Engineer: A tryptophan on one of the target's strands stands out at this site. The target is an IrrE N-terminal-like domain-containing protein from Candidatus Saccharibacteria, and the design is a 92-residue minibinder.

Target sequence: MTSLIDRLRHDYPQFVFCPGQTAHWAPDGRTIYYDRDDLTTLHELGHALLGHDTYRQDAELLQIERQAWLKAQQIAPHYGLSISDEVIEQALDSYRDWLHARSICPKCGQTGWQSRVDLTYTCPNCGSHWTANSAKRTTLRRYLVNRSKDQ

Starting binder: NKNLKKLIEIVKELKDNLDDEERAIELIEEFKEVVDKASLSEKTQDAVDYVIDLFGDSISKKDFKYFVERGIPPDLLRQLLKALKKELEEQQ

Predicted complex (target, then binder):
């Protein structure tokens, strides 16, 4: 019986497939790190095929993750797998929660928004500005900052 | 300013019609068109750009339910409306 990984190595010789503690795409080495979950593996292949690298705005990550899932969904039947729309939306819920938590003002608790230009969040209620750590897998921390254009 | 008043009307109607997928998508498209014509302060431009980026260019009708229920940060449209009204008051 041929494993999914053996089949993917055959079909996509342009990529390196390595086992990892967590599945992820590493664009610098064109490397797909896979885990024991076949659907997560296809998701990372989705990033690889779409050429994903970095993002700037937090909203971009949600779009990047969605596009990787859609690509995986397109590919999955070739390997005897299927990915439902519900699986995709449940997987995206953690990114939505991540985005929403980062947008909450650390001083007053009201919803703010992120600048396209300097990537800081601004609260329209109290005027605070903040950045947030990369907290998808760690505790969220937000750091109050001063923006020069608020003179 | 008539463009700023129009944005306020669009956001009010959008908040009230999020359960009407076709109408909401029309309002989002109109919002984008009016934003291109409006002269907004830097702070308000940041707000409208963020909302546009959350909707994206590719929101399909099949995705809309999940976007509305889960995708919009809590209170975002209310805060946007507040910011637009404040800017209108400052222009008068």
């Amino acid at each position: 019986m041929t494993s999914l990984i053996d089949r993917l190595r055959h079909d996509y010789p342009q990529f390196v497939f390595c086992p990892g503690q967590t599945a992820h795409w590493a664009p610098d080495g064109r490397t797909i790190y896979y885990d024991r979950d076949d659907l997560t593996t296809l998701h990372e292949l989705g990033h690889a095929l779409l050429g994903h690298d970095t993002y700037r705005q937090d909203a971009e990550l949600l779009q990047i993750e969605r596009q990787a899932w859609l690509k995986a969904q397109q590919i999955a039947p070739h390997y005897g797998l299927s990915i439902s729309d519900e699986v995709i939306e449940q997987a995206l819920d953690s990114y939505r929660d991540w985005l929403h938590a980062r947008s909450i003002c650390p001083k007053c608790g009201q919803t703010g928004w992120q600048s396209r230009v300097d990537l800081t969040y601004t609260c329209p209620n109290c005027g605070s500005h903040w950045t947030a750590n990369s907290a998808k897998r760690t505790t969220l921390r937000r750091y109050l900052v001063n923006r020069s254009k608020d003179q | 300013n008539k463009n700023l008043k129009k944005l306020i009307e669009i956001v009010k109607e959008l908040k009230d019609n999020l359960d009407d997928e076709e109408r909401a998508i029309e309002l989002i498209e109109e919002f984008k068109e009016v934003v291109d014509k409006a002269s907004l302060s830097e702070k308000t431009q940041d707000a409208v750009d963020y909302v546009i980026d959350l909707f994206g260019d590719s929101i399909s009708k099949k995705d809309f339910k999940y976007f509305v229920e889960r995708g919009i940060p809590p209170d975002l449209l209310r805060q946007l409306l507040k910011a637009l009204k404040k800017e209108l008051e400052e222009q008068q």

How do they meet?

Analyst: That tryptophan is target W113, contacted by binder A47, Y50 and A83. Binder helices 3, 4 and 5 form most of the interface, with acids facing target arginines. All structures and binding changes here come from a computer model's assessment, with nothing measured.

Engineer: What does the first round, I52→L/P73→T, do?

Analyst: Binder I52, in helix 3, grazes target R116, and loop residue P73 rests against target H100. The pair is disfavored by the calculation. Neither replacement keeps a steady contact. Losing proline's packing and rigidity may matter, but the mutations aren't separated.

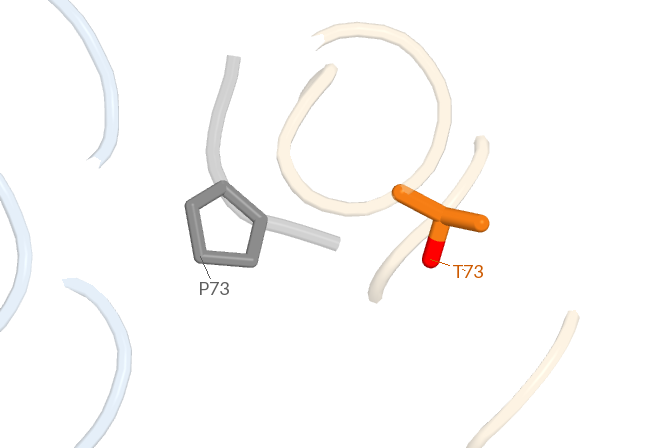
P73→T, old binder overlaid on the new pose, with the old side chain gray, the new orange and no target residue (blue in these close-ups) near enough to draw. Dashes in these pictures mark polar contacts in a single prediction; only those that persist from model to model count as bonds in the text.

Engineer: And Y66→N, in helix 4?

Analyst: The tyrosine lies against target E89. Predicted binding is essentially unchanged. Asparagine hydrogen-bonds to target E89 and D93, perhaps making up for the lost ring.

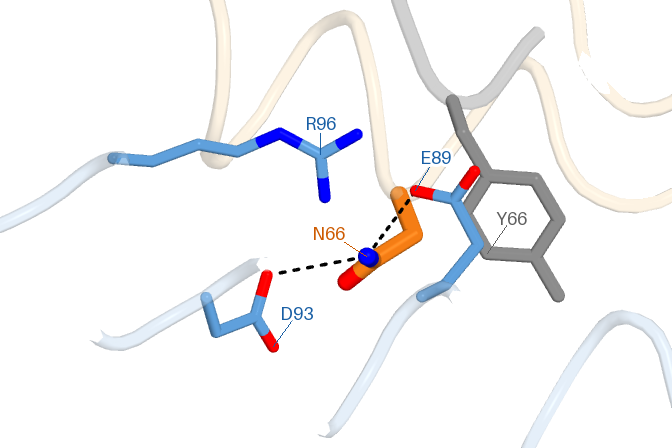
Y66→N with target E89, D93 and R96.

Engineer: What about its neighbor, K65→R?

Analyst: This lysine has no stable partner on the target. The swap is predicted to be tolerated, with no clear gain. Arginine finds no partner either and preserves the charge, so the parent sequence stays.

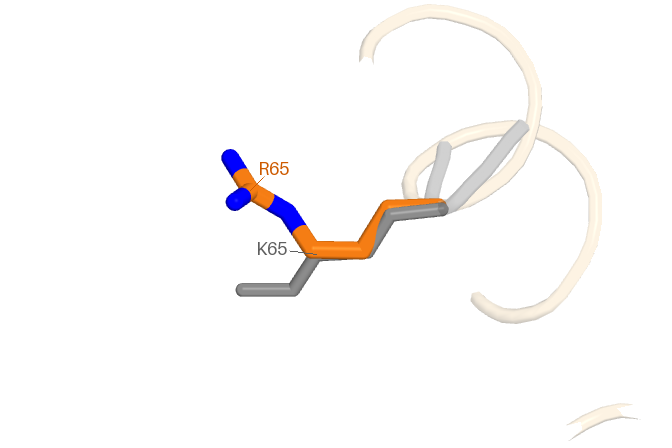
K65→R, with no target residue close enough to show.

Engineer: How does D49→Y fare?

Analyst: Binder D49, in helix 3, lies against target R116 and forms a salt bridge with it. Tyrosine comes out far behind in the prediction. The model cannot place this binder confidently, probably because a bulky neutral ring cannot replace the charge pairing.

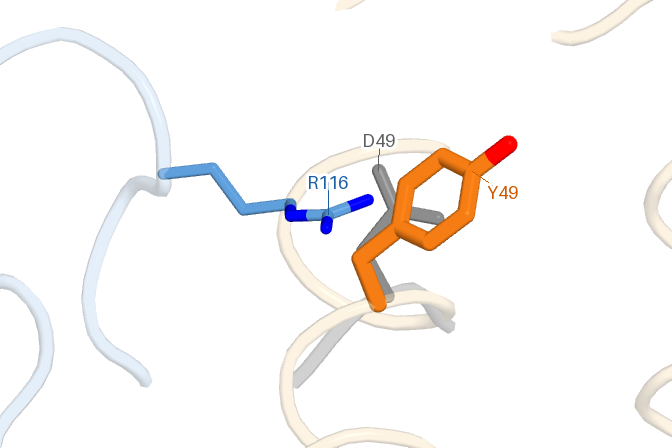
D49→Y with target R116.

Engineer: What happens with E42→L/Y50→H?

Analyst: Both are in helix 3, where E42 brushes target K149 and Y50 sits against target W113 and Q114. Predicted binding is sharply reduced. No reliable pose emerges. Histidine may fill the space beside the tryptophan poorly, though losing the acid could also contribute.

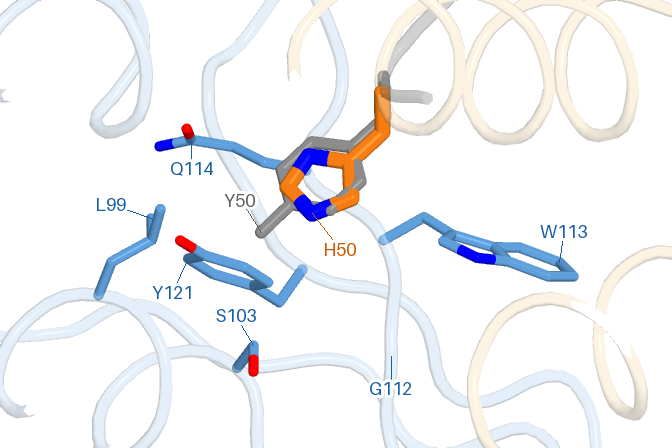
Y50→H with target L99, S103, G112, W113, Q114 and Y121.

Engineer: And Y50→E alone?

Analyst: This removes the same ring from target W113 and Q114, and it is predicted to be severely damaging. Again the binder's placement is uncertain. I infer that this spot needs a large, mostly nonpolar side chain and accommodates a charge badly.

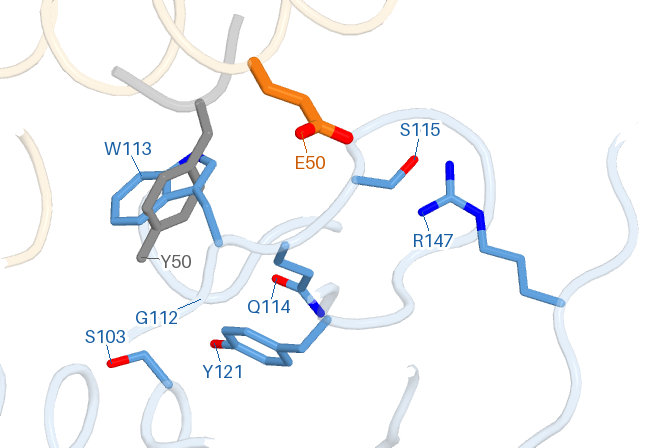
Y50→E with target residues including W113, Q114 and Y121.

Engineer: What does A47→G do?

Analyst: The alanine, in helix 3, presses its methyl group against target W113. Glycine is strongly favored by the calculation and enters the parent sequence. It only skims W113, but binder K43 gains a backbone hydrogen bond with that residue and contact with target T122, while binder L80 now meets W113. Glycine usually destabilizes a helix, but here removing the methyl may let the surrounding residues settle closer.

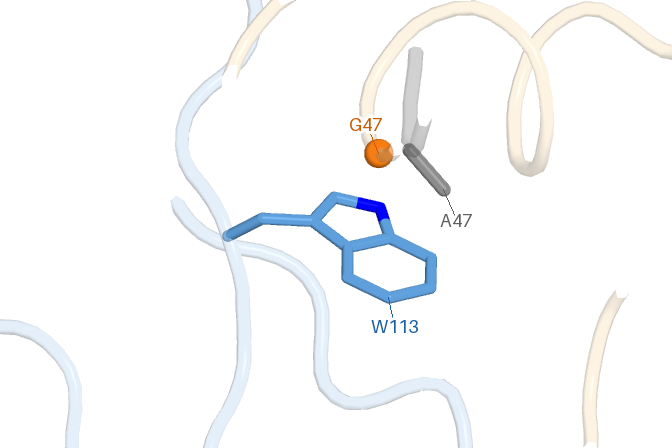
A47→G with target W113.

Engineer: From that parent, what about D63→E?

Analyst: Binder D63, in helix 4, forms a salt bridge with target R66 while sitting near the like charge of target E89. Predicted binding is improved, so the mutation carries forward. Glutamate keeps both relationships. Binder D57 gains a backbone hydrogen bond with target R66, and binder D53 loses its hydrogen bond to target Q57. The longer side chain may allow a more comfortable pairing with the arginine.

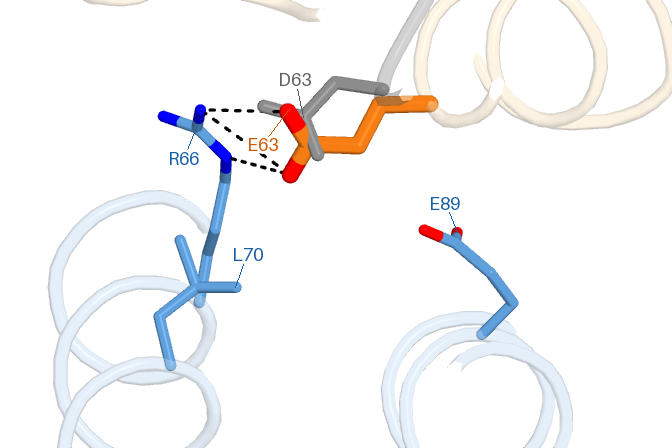
D63→E with target R66, L70 and E89.

Engineer: How about I52→V/L54→F?

Analyst: In helix 3, I52 lightly contacts target R116, while L54 nestles against target A59 and L99 and has a backbone hydrogen bond with target Q63. The pair is heavily disfavored by the calculation. Both replacements keep those contacts, but others disappear, including binder Y50 with target Y121 and binder D57 with target R66. Phenylalanine's bulk might shift the helix, although valine could share the responsibility.

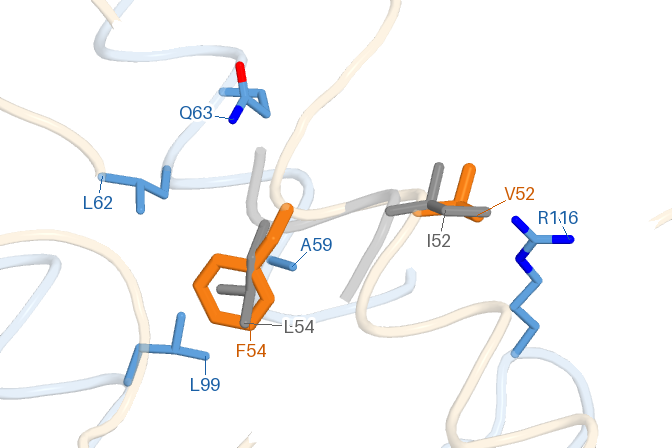
I52→V/L54→F with target A59, L62, Q63, L99 and R116.

Engineer: And E42→I/E63→R?

Analyst: In this parent, binder E42 pairs with target R147, and binder E63 with target R66. The variant falls far behind in the prediction. It has no trustworthy pose. Both salt bridges lose their acid, and the new arginine may repel target R66, but the two effects can't be told apart.

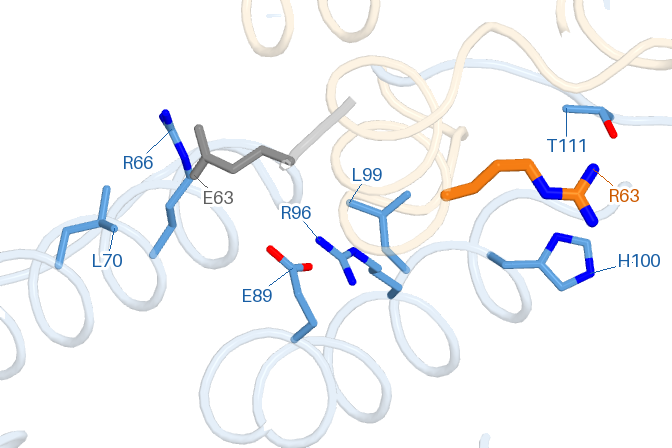
E63→R overlaid on the earlier pose, with target residues including R66, L70 and E89.

Engineer: What does K82→Y change in helix 5?

Analyst: The lysine hydrogen-bonds to target N125. Predicted binding stays about level. Tyrosine leans on target P124 instead, apparently an even trade, and is not retained.

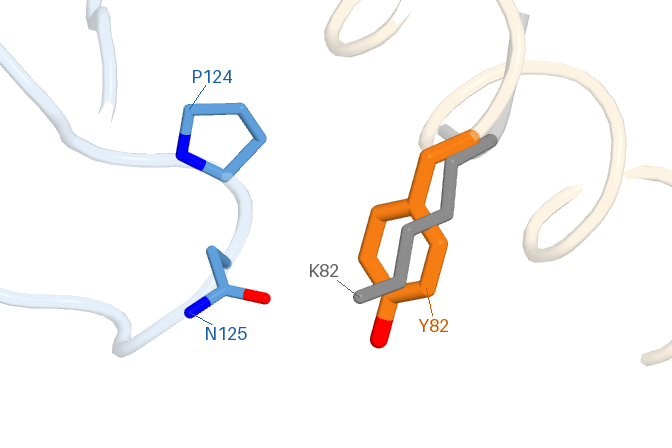
K82→Y with target P124 and N125.

Engineer: What about L76→E, in the same helix?

Analyst: The leucine packs against target T111. Glutamate is predicted to be highly damaging. It still touches T111, but binder P74 loses its packing on target H100 and its backbone hydrogen bond with T111. A charge in place of a hydrophobic side chain probably unsettles the adjoining loop.

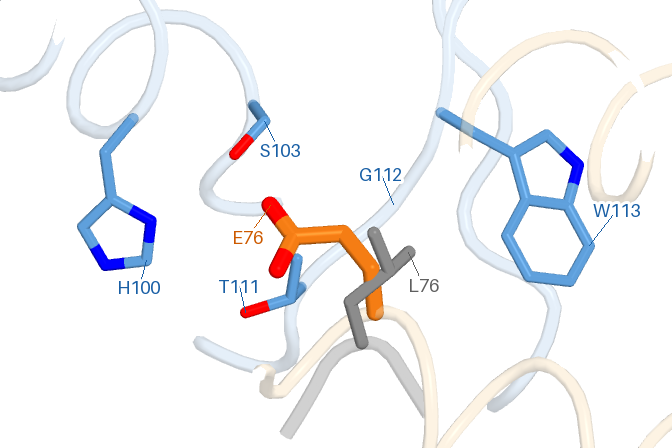
L76→E with target H100, S103, T111, G112 and W113.

Engineer: How does Y50→F/E69→N turn out?

Analyst: Binder Y50 now contacts target W113, Q114 and Y121, while E69, in helix 4, makes no lasting contact. The pair is predicted to be advantageous and becomes the parent sequence. Phenylalanine keeps those partners and adds target L99; N69 stays free of the target. A ring without the hydroxyl may suit this hydrophobic spot, consistent with the histidine and glutamate results, though neither mutation is assessed alone.

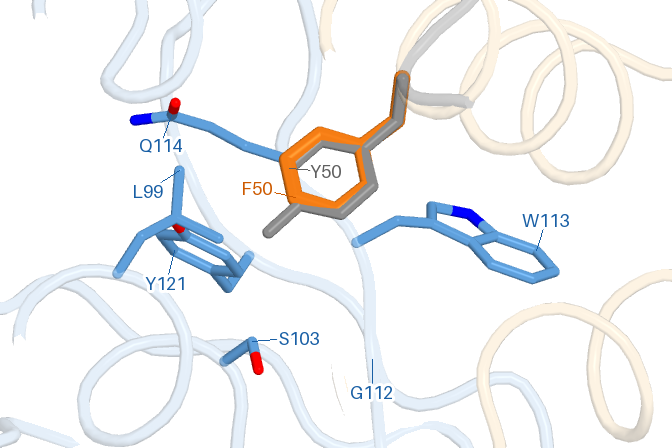
Y50→F with target L99, S103, G112, W113, Q114 and Y121.

Engineer: And Y66→D on that background?

Analyst: The tyrosine still rests on target E89. Aspartate comes out behind in the prediction. It keeps the contact but brings like charges together, and binder D57 loses its backbone bond with target R66. Since similarly sized asparagine is tolerated in an earlier parent, charge is the likelier problem.

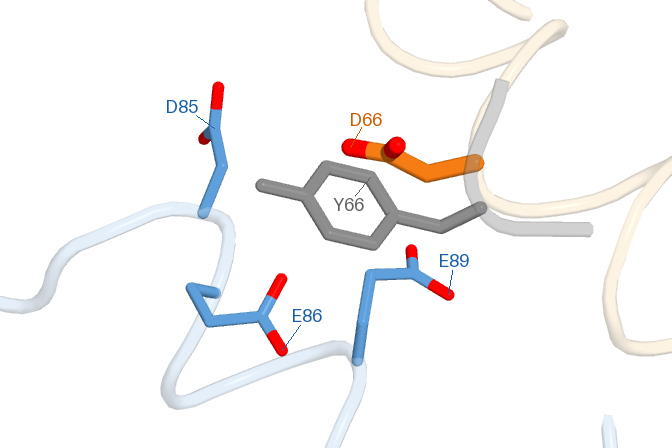
Y66→D with target D85, E86 and E89.

Engineer: What comes of D53→Q/A83→P?

Analyst: Binder D53, in helix 3, forms a salt bridge with target R116, and A83, in helix 5, touches target W113. Predicted binding is reduced. Glutamine trades the bridge for hydrogen bonds with target Q57 and Q63 and packing on target A59. Proline still meets W113, but binder K43 loses its hold on target W113 and T122, and binder E42 loses target R147. The missing charge, a proline-distorted helix or both could be responsible.

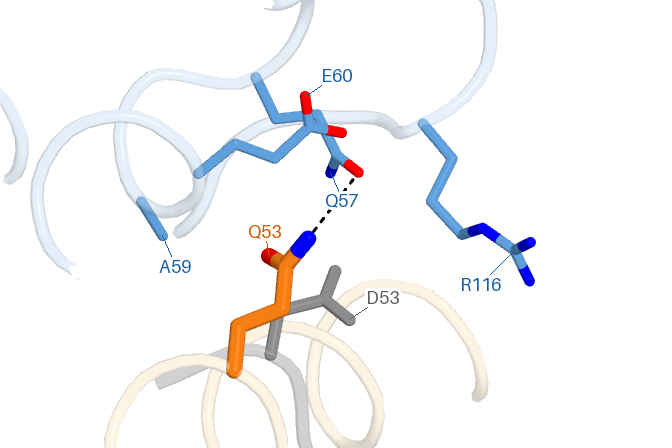
D53→Q with target Q57, A59, E60 and R116.

Engineer: What about D46→N?

Analyst: This helix 3 aspartate lies against target S115, and in this parent lacks its initial salt bridge to target R147. The calculation shows no real preference, so the parent stands. Asparagine packs on S115 too, suggesting that shape matters more than charge here.

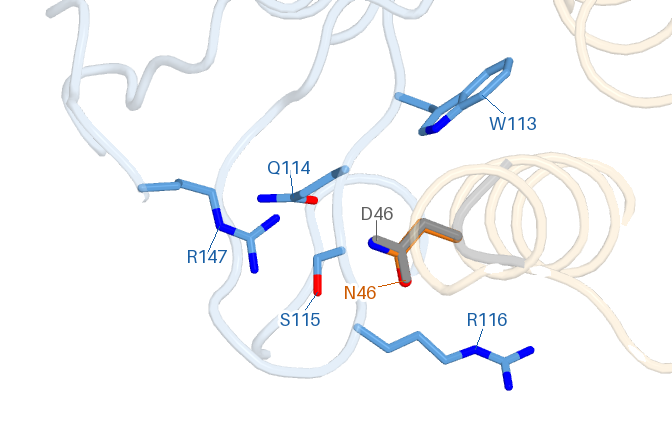
D46→N with target W113, Q114, S115, R116 and R147.

Engineer: And K62→D?

Analyst: Binder K62, in helix 4, lies along target D85 and forms a salt bridge with it. Predicted binding drops steeply. Aspartate holds no steady contact, and binder D57 loses its bond with target R66. The reversal probably turns attraction into repulsion beside an acidic target helix.

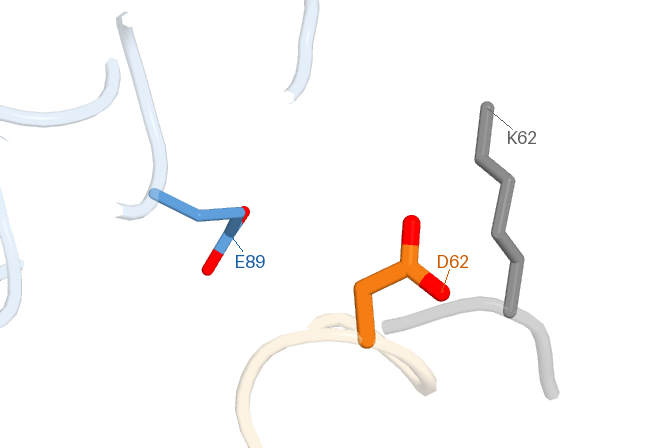
K62→D, old binder overlaid on the new pose, with target E89.

Engineer: Which design is best overall?

Analyst: The one carrying A47→G/Y50→F/D63→E/E69→N. It comes out far ahead of the start in the prediction, with a confidently modelled interface.

Final binder: NKNLKKLIEIVKELKDNLDDEERAIELIEEFKEVVDKASLSEKTQDGVDFVIDLFGDSISKKEFKYFVNRGIPPDLLRQLLKALKKELEEQQ

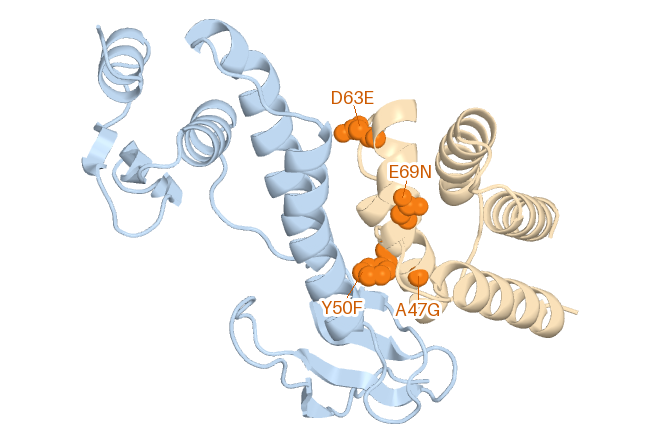
The final complex, target pale blue and binder pale orange, with side chains that differ from the start as orange spheres.

Engineer: So what does this target want from a binder?

Analyst: The predictions favor a close, hydrophobic fit around target W113: glycine at binder position 47, with L80 and A83 nearby, and an aromatic ring at 50 that also reaches target L99 and Y121. Binder L76 supplies nonpolar packing on target T111, beside the P73 and P74 loop on target H100.

Around that core, they favor complementary charges. Binder D49 and D53 face target R116, binder E42 faces target R147, and glutamate at binder 63 pairs with target R66. Binder K62 answers target D85, and binder R70, though never varied, pairs with target D93 and D97. Binder positions 46, 65 and 82 tolerate the replacements tried, and 66 accepts a neutral amide.

The predictions argue against acids at binder positions 50, 62, 66 and 76, and against replacing D49 with a bulky neutral ring. Extra bulk at 54, arginine at 63, proline at 83, and the loss of E42, D53 or P73 are also suspect, though that evidence comes only from paired mutations.